A histidine marks this site: it sits on a target helix beside a nonpolar patch, where a phenylalanine, a methionine and a serine of the starting binder converge. The target is a DUF4817 domain-containing protein from Trichonephila clavipes, possibly just one domain of it, and the binder is a three-helix minibinder of 79 residues. Every structure and binding outcome here is computed, not measured.

Target sequence: MAEYTNADKADMILAYGATDCNGRAAQRLYAERHPIRRTPAHTMFARLHQQLCETGSFRRQHVIEIGRHVPN

Starting binder: MDELADVFNQVAESVLERVKSGTMTAEQARQAFEEFRKFFRSMIRAARSSSGSPEEVTEINIVYYELATFIEIIARIAR

Computed backbone of the complex, before any changes:
Amino acid sequence: MAEYTNADKADMILAYGATDCNGRAAQRLYAERHPIRRTPAHTMFARLHQQLCETGSFRRQHVIEIGRHVPN
Amino acid sequence: MDELADVFNQVAESVLERVKSGTMTAEQARQAFEEFRKFFRSMIRAARSSSGSPEEVTEINIVYYELATFIEIIARIAR
């Protein structure tokens, strides 16, 4: 399985959302946006989305932590 | 396992890093917010279609709302 950074995952998510959650369109858009990077298979975008839906364990604690990132 | 919260953190930190480094403008940060918003609404629709509990749908909406607020703050800083 490909190892991907926070930036890689974020860019996959953004591309998937921008293409109305269309894996093939997201793959193309991701490749156009990041031509140097290795482009994930089109199924990886939908798989990421599906995994989040299936394992959707929501902890408000983590969302609150995002708010703590406000700079001083 | 808090995968959704991890996704939020990843997107927020990626956008923040790009704004701070000058790689992303305030307008691009707003666009990233819109794209993530579309992703999140797809998750809400999937939860409703999969007979997701009302509590699960409510939690997704709360997380979506907090992310939207956070992204707007980042976009203002980038200005």

Each design makes swaps in the incumbent, the best binder so far. The first swaps D to N at position 2 and F to W at position 36. Binder D2, on helix 1, lies against target R59 and H62, and F36, on helix 2, against target I13. In simulations of the complex, this variant is predicted to bind less favorably than the incumbent. No reliable pose emerges. The larger indole may crowd target I13, but neither swap is tested alone.

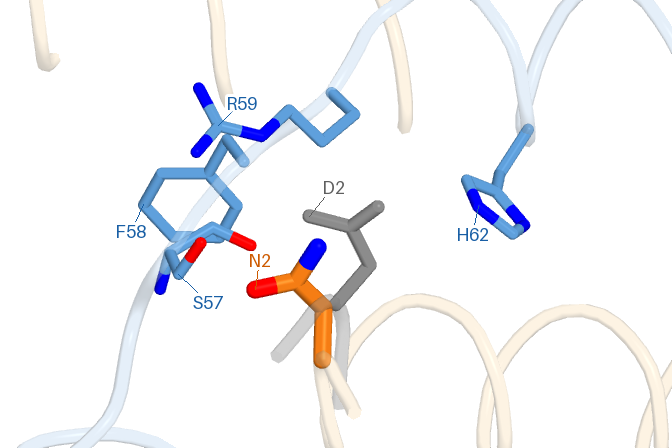
D to N at position 2, overlaid on the earlier pose near target S57, F58, R59 and H62, with the old side chain gray, the new one orange and target residues blue. Here and below, any dashes link polar atoms that lie close in one sampled model; some don't hold up in repeat predictions, and the text doesn't count them.

The next design swaps D to E at position 6, Q to L at 10, E to L at 35 and F to W at 36. Binder D6 has no steady partner, Q10 touches target N6, E35 meets target L14 and A18 and pairs with R33, and F36 touches target I13. Bottom line on these swaps: poorer predicted binding. The binder's placement is uncertain, though the forfeited salt bridge and the recurring tryptophan are plausible causes.

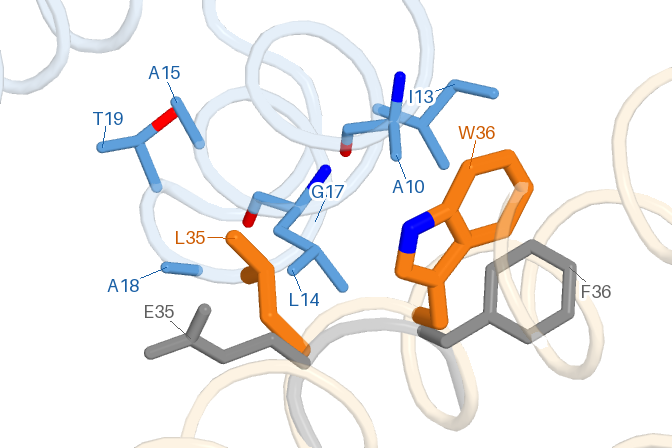
E to L at position 35 and F to W at 36, overlaid on the earlier pose near target I13, L14 and A18.

F to S at position 39 changes a helix 2 ring that nestles among target I13, Y16, L52 and the site's histidine, H49. With this swap, the binder's modelled hold on the target loosens. There is no dependable pose to inspect, but a small, polar serine probably leaves that largely nonpolar pocket unfilled.

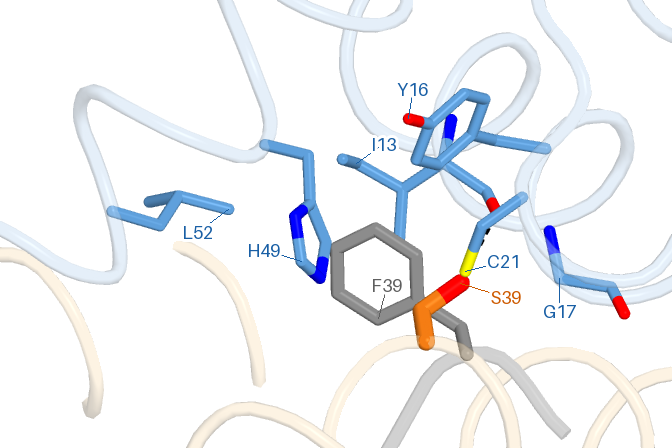
F to S at position 39, among target I13, Y16, H49 and L52.

Another design swaps L to M at position 4, A to E at 32, E to D at 59 and E to T at 66. Binder L4 and E59 rest on target F58, A32 touches target L14, and E66, on helix 3, pairs with target R60. In simulations, the variant's computed binding is less favorable than the incumbent's. Its contacts are unresolved. A carboxylate beside the nonpolar target L14 could be costly, though no swap is isolated.

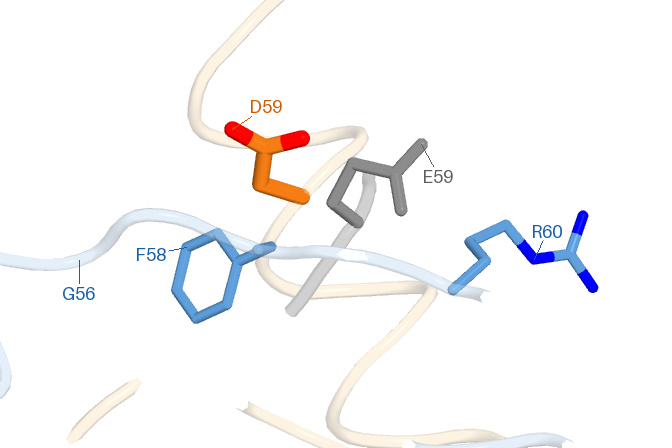
E to D at position 59, overlaid on the earlier pose near target G56, F58 and R60.

Next come E to K at position 3, E to P at 35, F to R at 36 and E to Y at 66. Binder E3 grazes target L52 and T55, E35 and F36 cover target I13, L14 and A18, and binder E35 and E66 form salt bridges to target R33 and R60 respectively. The predicted bottom line: poorer binding. No clear pose results. Proline may distort helix 2, and arginine brings charge to a nonpolar contact.

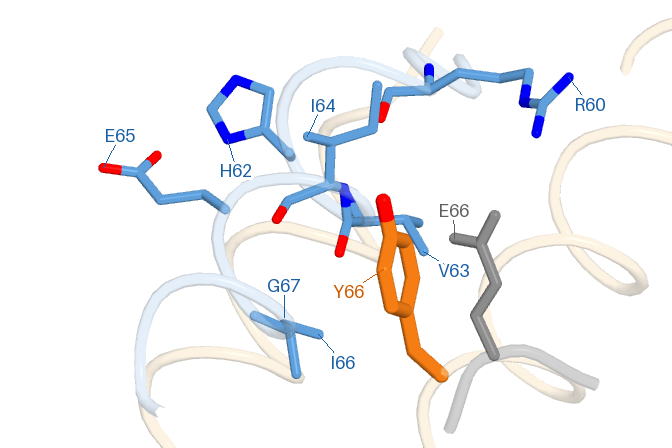
E to Y at position 66, overlaid on the earlier pose near target R60, V63 and I66.

L to Q at position 16 alters a helix 1 residue with no lasting target contact. With this swap, the computed hold is essentially unchanged, and the incumbent stays. The pose shifts, but glutamine finds no partner either, which suggests the position lies outside the working interface.

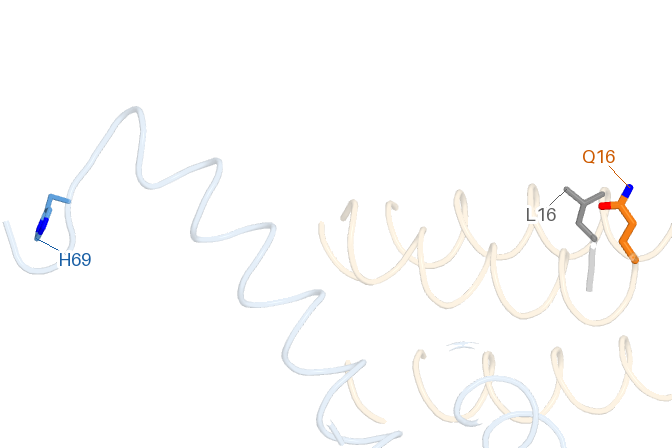
L to Q at position 16, with target H69.

The following design swaps D to N at position 2, F to M at 8, Q to T at 10 and I to V at 77. Binder D2 touches target R59 and H62, F8 target V63 and I66, and Q10 target N6, while I77 has no regular partner. In simulations, the variant is predicted to bind about as favorably as the incumbent, which remains. In a shifted pose, T10 keeps target N6 and the other new residues make no steady contact. Binder L4 and I60 leave target F58, while binder E56 gains target S57. These contacts toward the target's C-terminus appear negotiable.

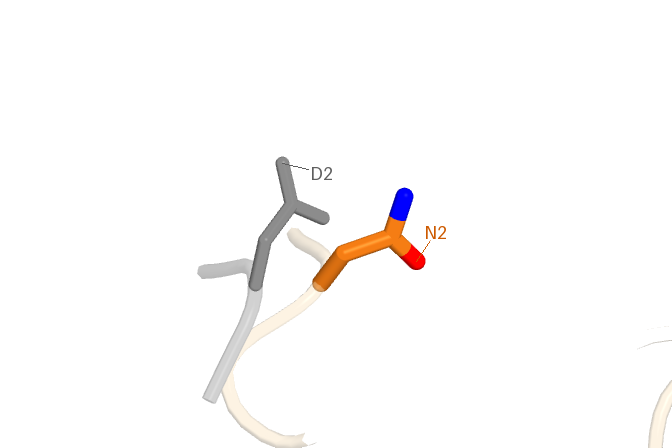
D to N at position 2, with the old binder overlaid on the new pose and no target residue near enough to draw.

F to Q at position 39 comes with F to L at 70. Binder F39 occupies the pocket by target H49, and F70, on helix 3, leans on target I66. Bottom line on the pair: poorer expected binding. The model cannot place the binder with confidence. Given the serine result, replacing the pocket's ring with a polar group is the likelier cause.

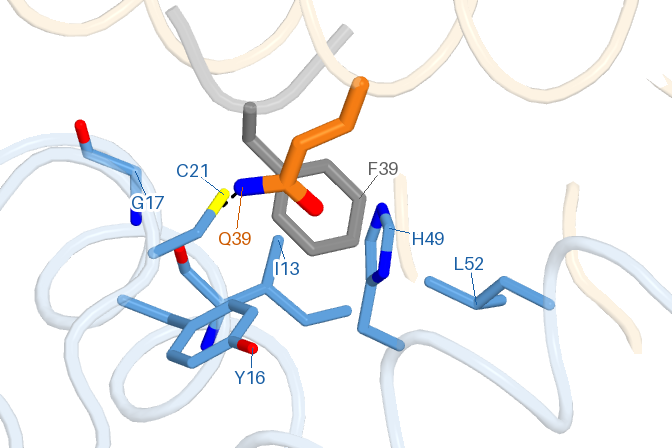
F to Q at position 39, among target I13, Y16, H49 and L52.

Now the swaps are A to V at position 5, F to K at 8, F to L at 36 and E to K at 66. Binder A5 skims target H62 and V63, F8 meets target V63 and I66, F36 touches target I13, and E66 pairs with target R60. With these, the predicted hold is about the same, so none is kept. The pose moves, L36 only brushes target I13 and L14, and the other new residues have no steady partners. Binder L4 and I60 lose target F58 and binder V7 loses target I13, while binder E3 and Q10 reach target G56 and F58 respectively. The bridge to target R60 seems dispensable.

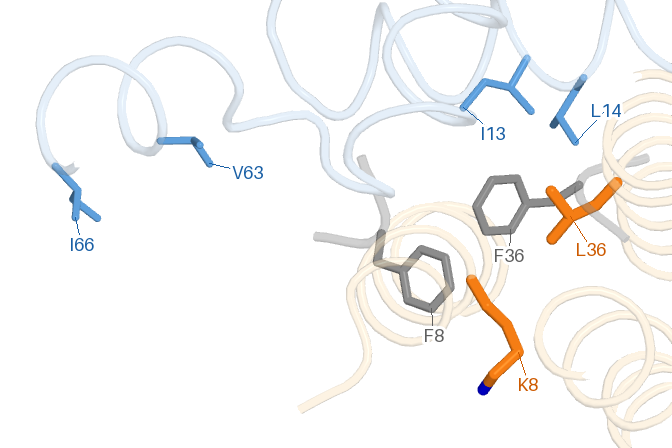
F to L at position 36 and F to K at 8, with target I13, L14, V63 and I66.

Q to E at position 10 changes a helix 1 residue that touches only target N6. In simulations, this variant is predicted to bind more favorably than the incumbent, which it replaces. E10 lies against target N6, A7 and A10. Binder E3 gains a hydrogen bond to target Q51, L4 gains target L52 and G56, and V7 loses target L52. A carboxylate may suit the start of this target helix, where the backbone carries partial positive charge, although no salt bridge appears.

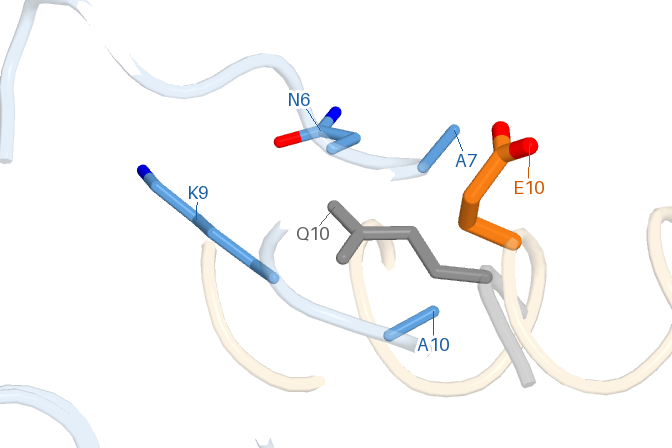
Q to E at position 10, beside target N6, A7, K9 and A10.

With E10 in place, F to L at position 39 replaces the ring held among target I13, Y16, H49 and L52. Bottom line on this swap: much poorer predicted binding. No trustworthy pose is found. Leucine is nonpolar too, so the pocket probably needs the size or flat shape of phenylalanine as well as its hydrophobicity.

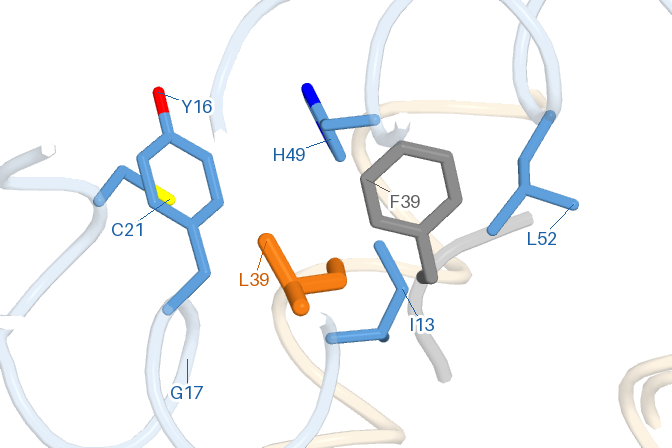
F to L at position 39, among target I13, Y16, H49 and L52.

N to F at position 9 is paired with M to A at 43. Binder N9 grazes target E65 and I66, while M43, a turn along from F39, now rests on target L52, C53 and F58. With both swaps, the modelled hold loosens sharply. The new contacts cannot be read. Alanine may leave a gap next to the pocket, though the added ring could also contribute.

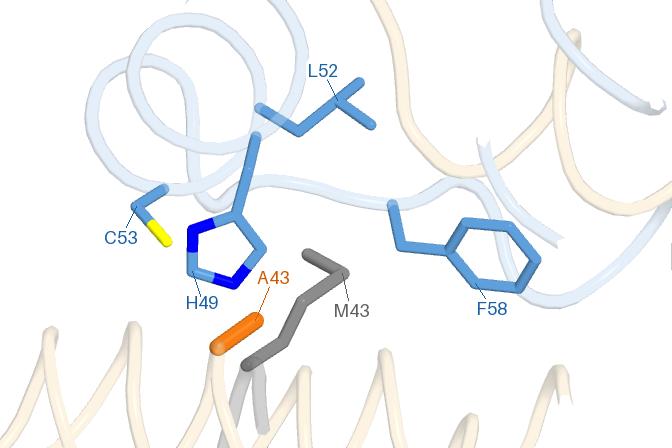
M to A at position 43, with target H49, L52, C53 and F58.

S to Q at position 50 and G to Q at 52 alter the end of helix 2 and the following loop, where neither old residue has a steady target contact. In simulations, the variant shows more favorable computed binding than the incumbent and takes its place. Binder Q50 just reaches the target's own Q50, and binder Q52 has no lasting partner. Binder V11 gains target L14, and binder I44 and A47 take over target F58 from binder L4 and F8, while F36 loses target I13. The benefit may be indirect, since the glutamines' contacts hardly explain it.

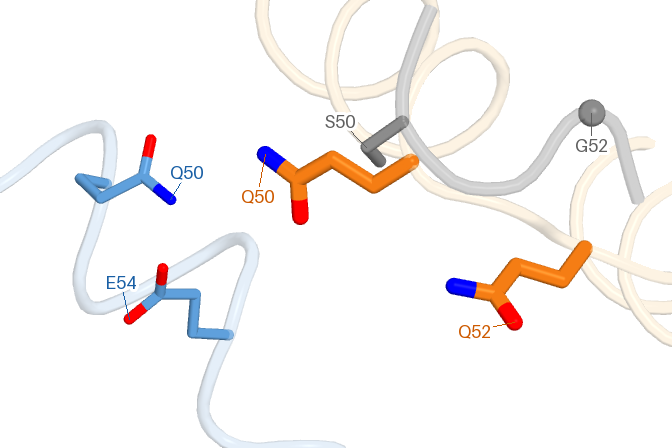
S to Q at position 50 and G to Q at 52, near target Q50 and E54.

On that background come M to L at position 43 and A to T at 46. Binder M43 touches target L52, C53 and F58 and has a backbone hydrogen bond with H49, while A46 only skims target H49 and C53. Bottom line: improved predicted binding, and both swaps carry forward. L43 keeps the hydrogen bond and sits against target H49, L52 and C53, and T46 settles onto target H49 and C53. Binder E13 loses a hydrogen bond to target H69. Together, the branched side chains probably fill the space around target H49 more snugly.

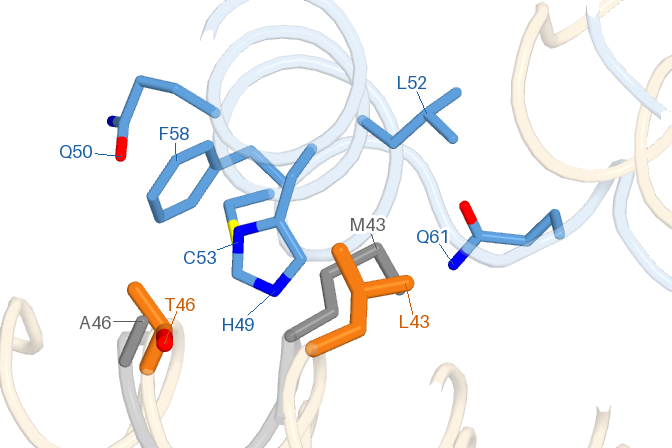
M to L at position 43 and A to T at 46, with target H49, L52, C53 and F58.

Another design swaps T to L at position 23, F to R at 33, K to R at 38 and V to M at 63. Binder T23, in a loop, and F33, on helix 2, lack steady contacts. K38 touches target G17 and pairs with D20, and binder V63 grazes target R60. With these swaps, the computed hold tightens greatly, making a new incumbent. R38 keeps the salt bridge, lies across target G17 and A18, and hydrogen bonds to their backbone. The other new residues have no steady partners. The pose shifts, bringing binder F8 and F36 onto target I13. The additional hydrogen bond donors of R38 offer a plausible explanation, but its share is not isolated.

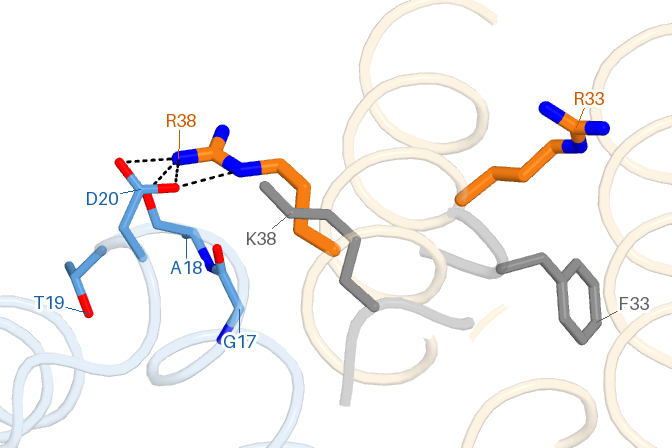
K to R at position 38 and F to R at 33, with target G17, A18, T19 and D20.

Next are D to Y at position 2, V to W at 11, R to Y at 18 and R to T at 38. Binder D2 touches target R59, V11 meets target A10 and I13, R18 pairs with target D11 near the like-charged R37, and R38 engages target G17, A18 and D20. From the simulations, the variant is expected to bind far less favorably than the incumbent. No credible pose remains. Two salt bridges are presumably lost, and tryptophan may not fit where valine did.

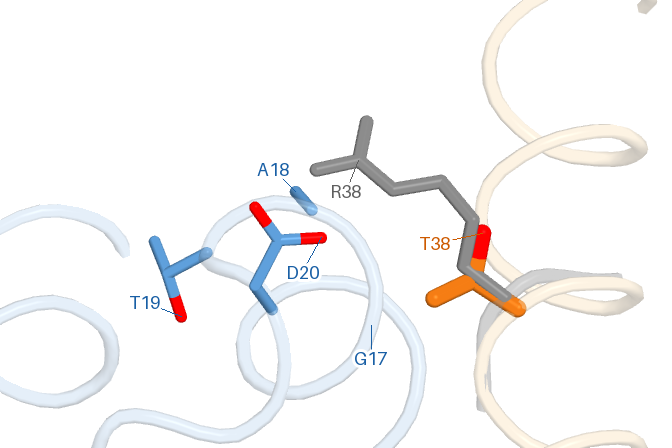
R to T at position 38, overlaid on the earlier pose near target G17, A18, T19 and D20.

The best design overall carries E10, L23, R33, R38, L43, T46, Q50, Q52 and M63, and is predicted to bind far better than the start. In its confidently modelled interface, binder Q50 hydrogen bonds to target Q50, and binder Q52 to the backbone of target C53.

Final binder: MDELADVFNEVAESVLERVKSGLMTAEQARQAREEFRRFFRSLIRTARSQSQSPEEVTEINIMYYELATFIEIIARIAR

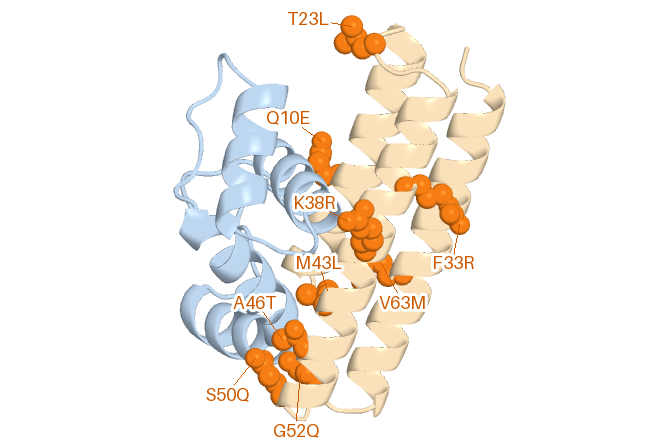
The whole final complex, with the target pale blue, the binder pale orange and side chains that differ from the start as orange spheres.

The predictions favor a binder that covers the target's nonpolar patch with helices 1 and 2. At the center, they favor phenylalanine at position 39 among target I13, Y16, H49 and L52, with leucine at 43 and threonine at 46 together against target H49 and C53. Nonpolar binder V7, F8, V11 and F36 surround target I13.

At the rim, they favor polar and charged side chains: glutamate at 10 by target N6 and A7, arginine at 38 for target D20 and the nearby backbone, and glutamines at 50 and 52. Binder E3, R18 and E35 supply salt bridges to target K9, D11 and R33 respectively. Contacts from helix 3 appear to matter less.

The clearest thing to avoid is a smaller or polar residue at position 39. The predictions also disfavor designs with tryptophan at 11 or 36, alanine at 43, proline within helix 2, or the charges removed from 18, 35 or 38, though each of those warnings rests on swaps made in combination.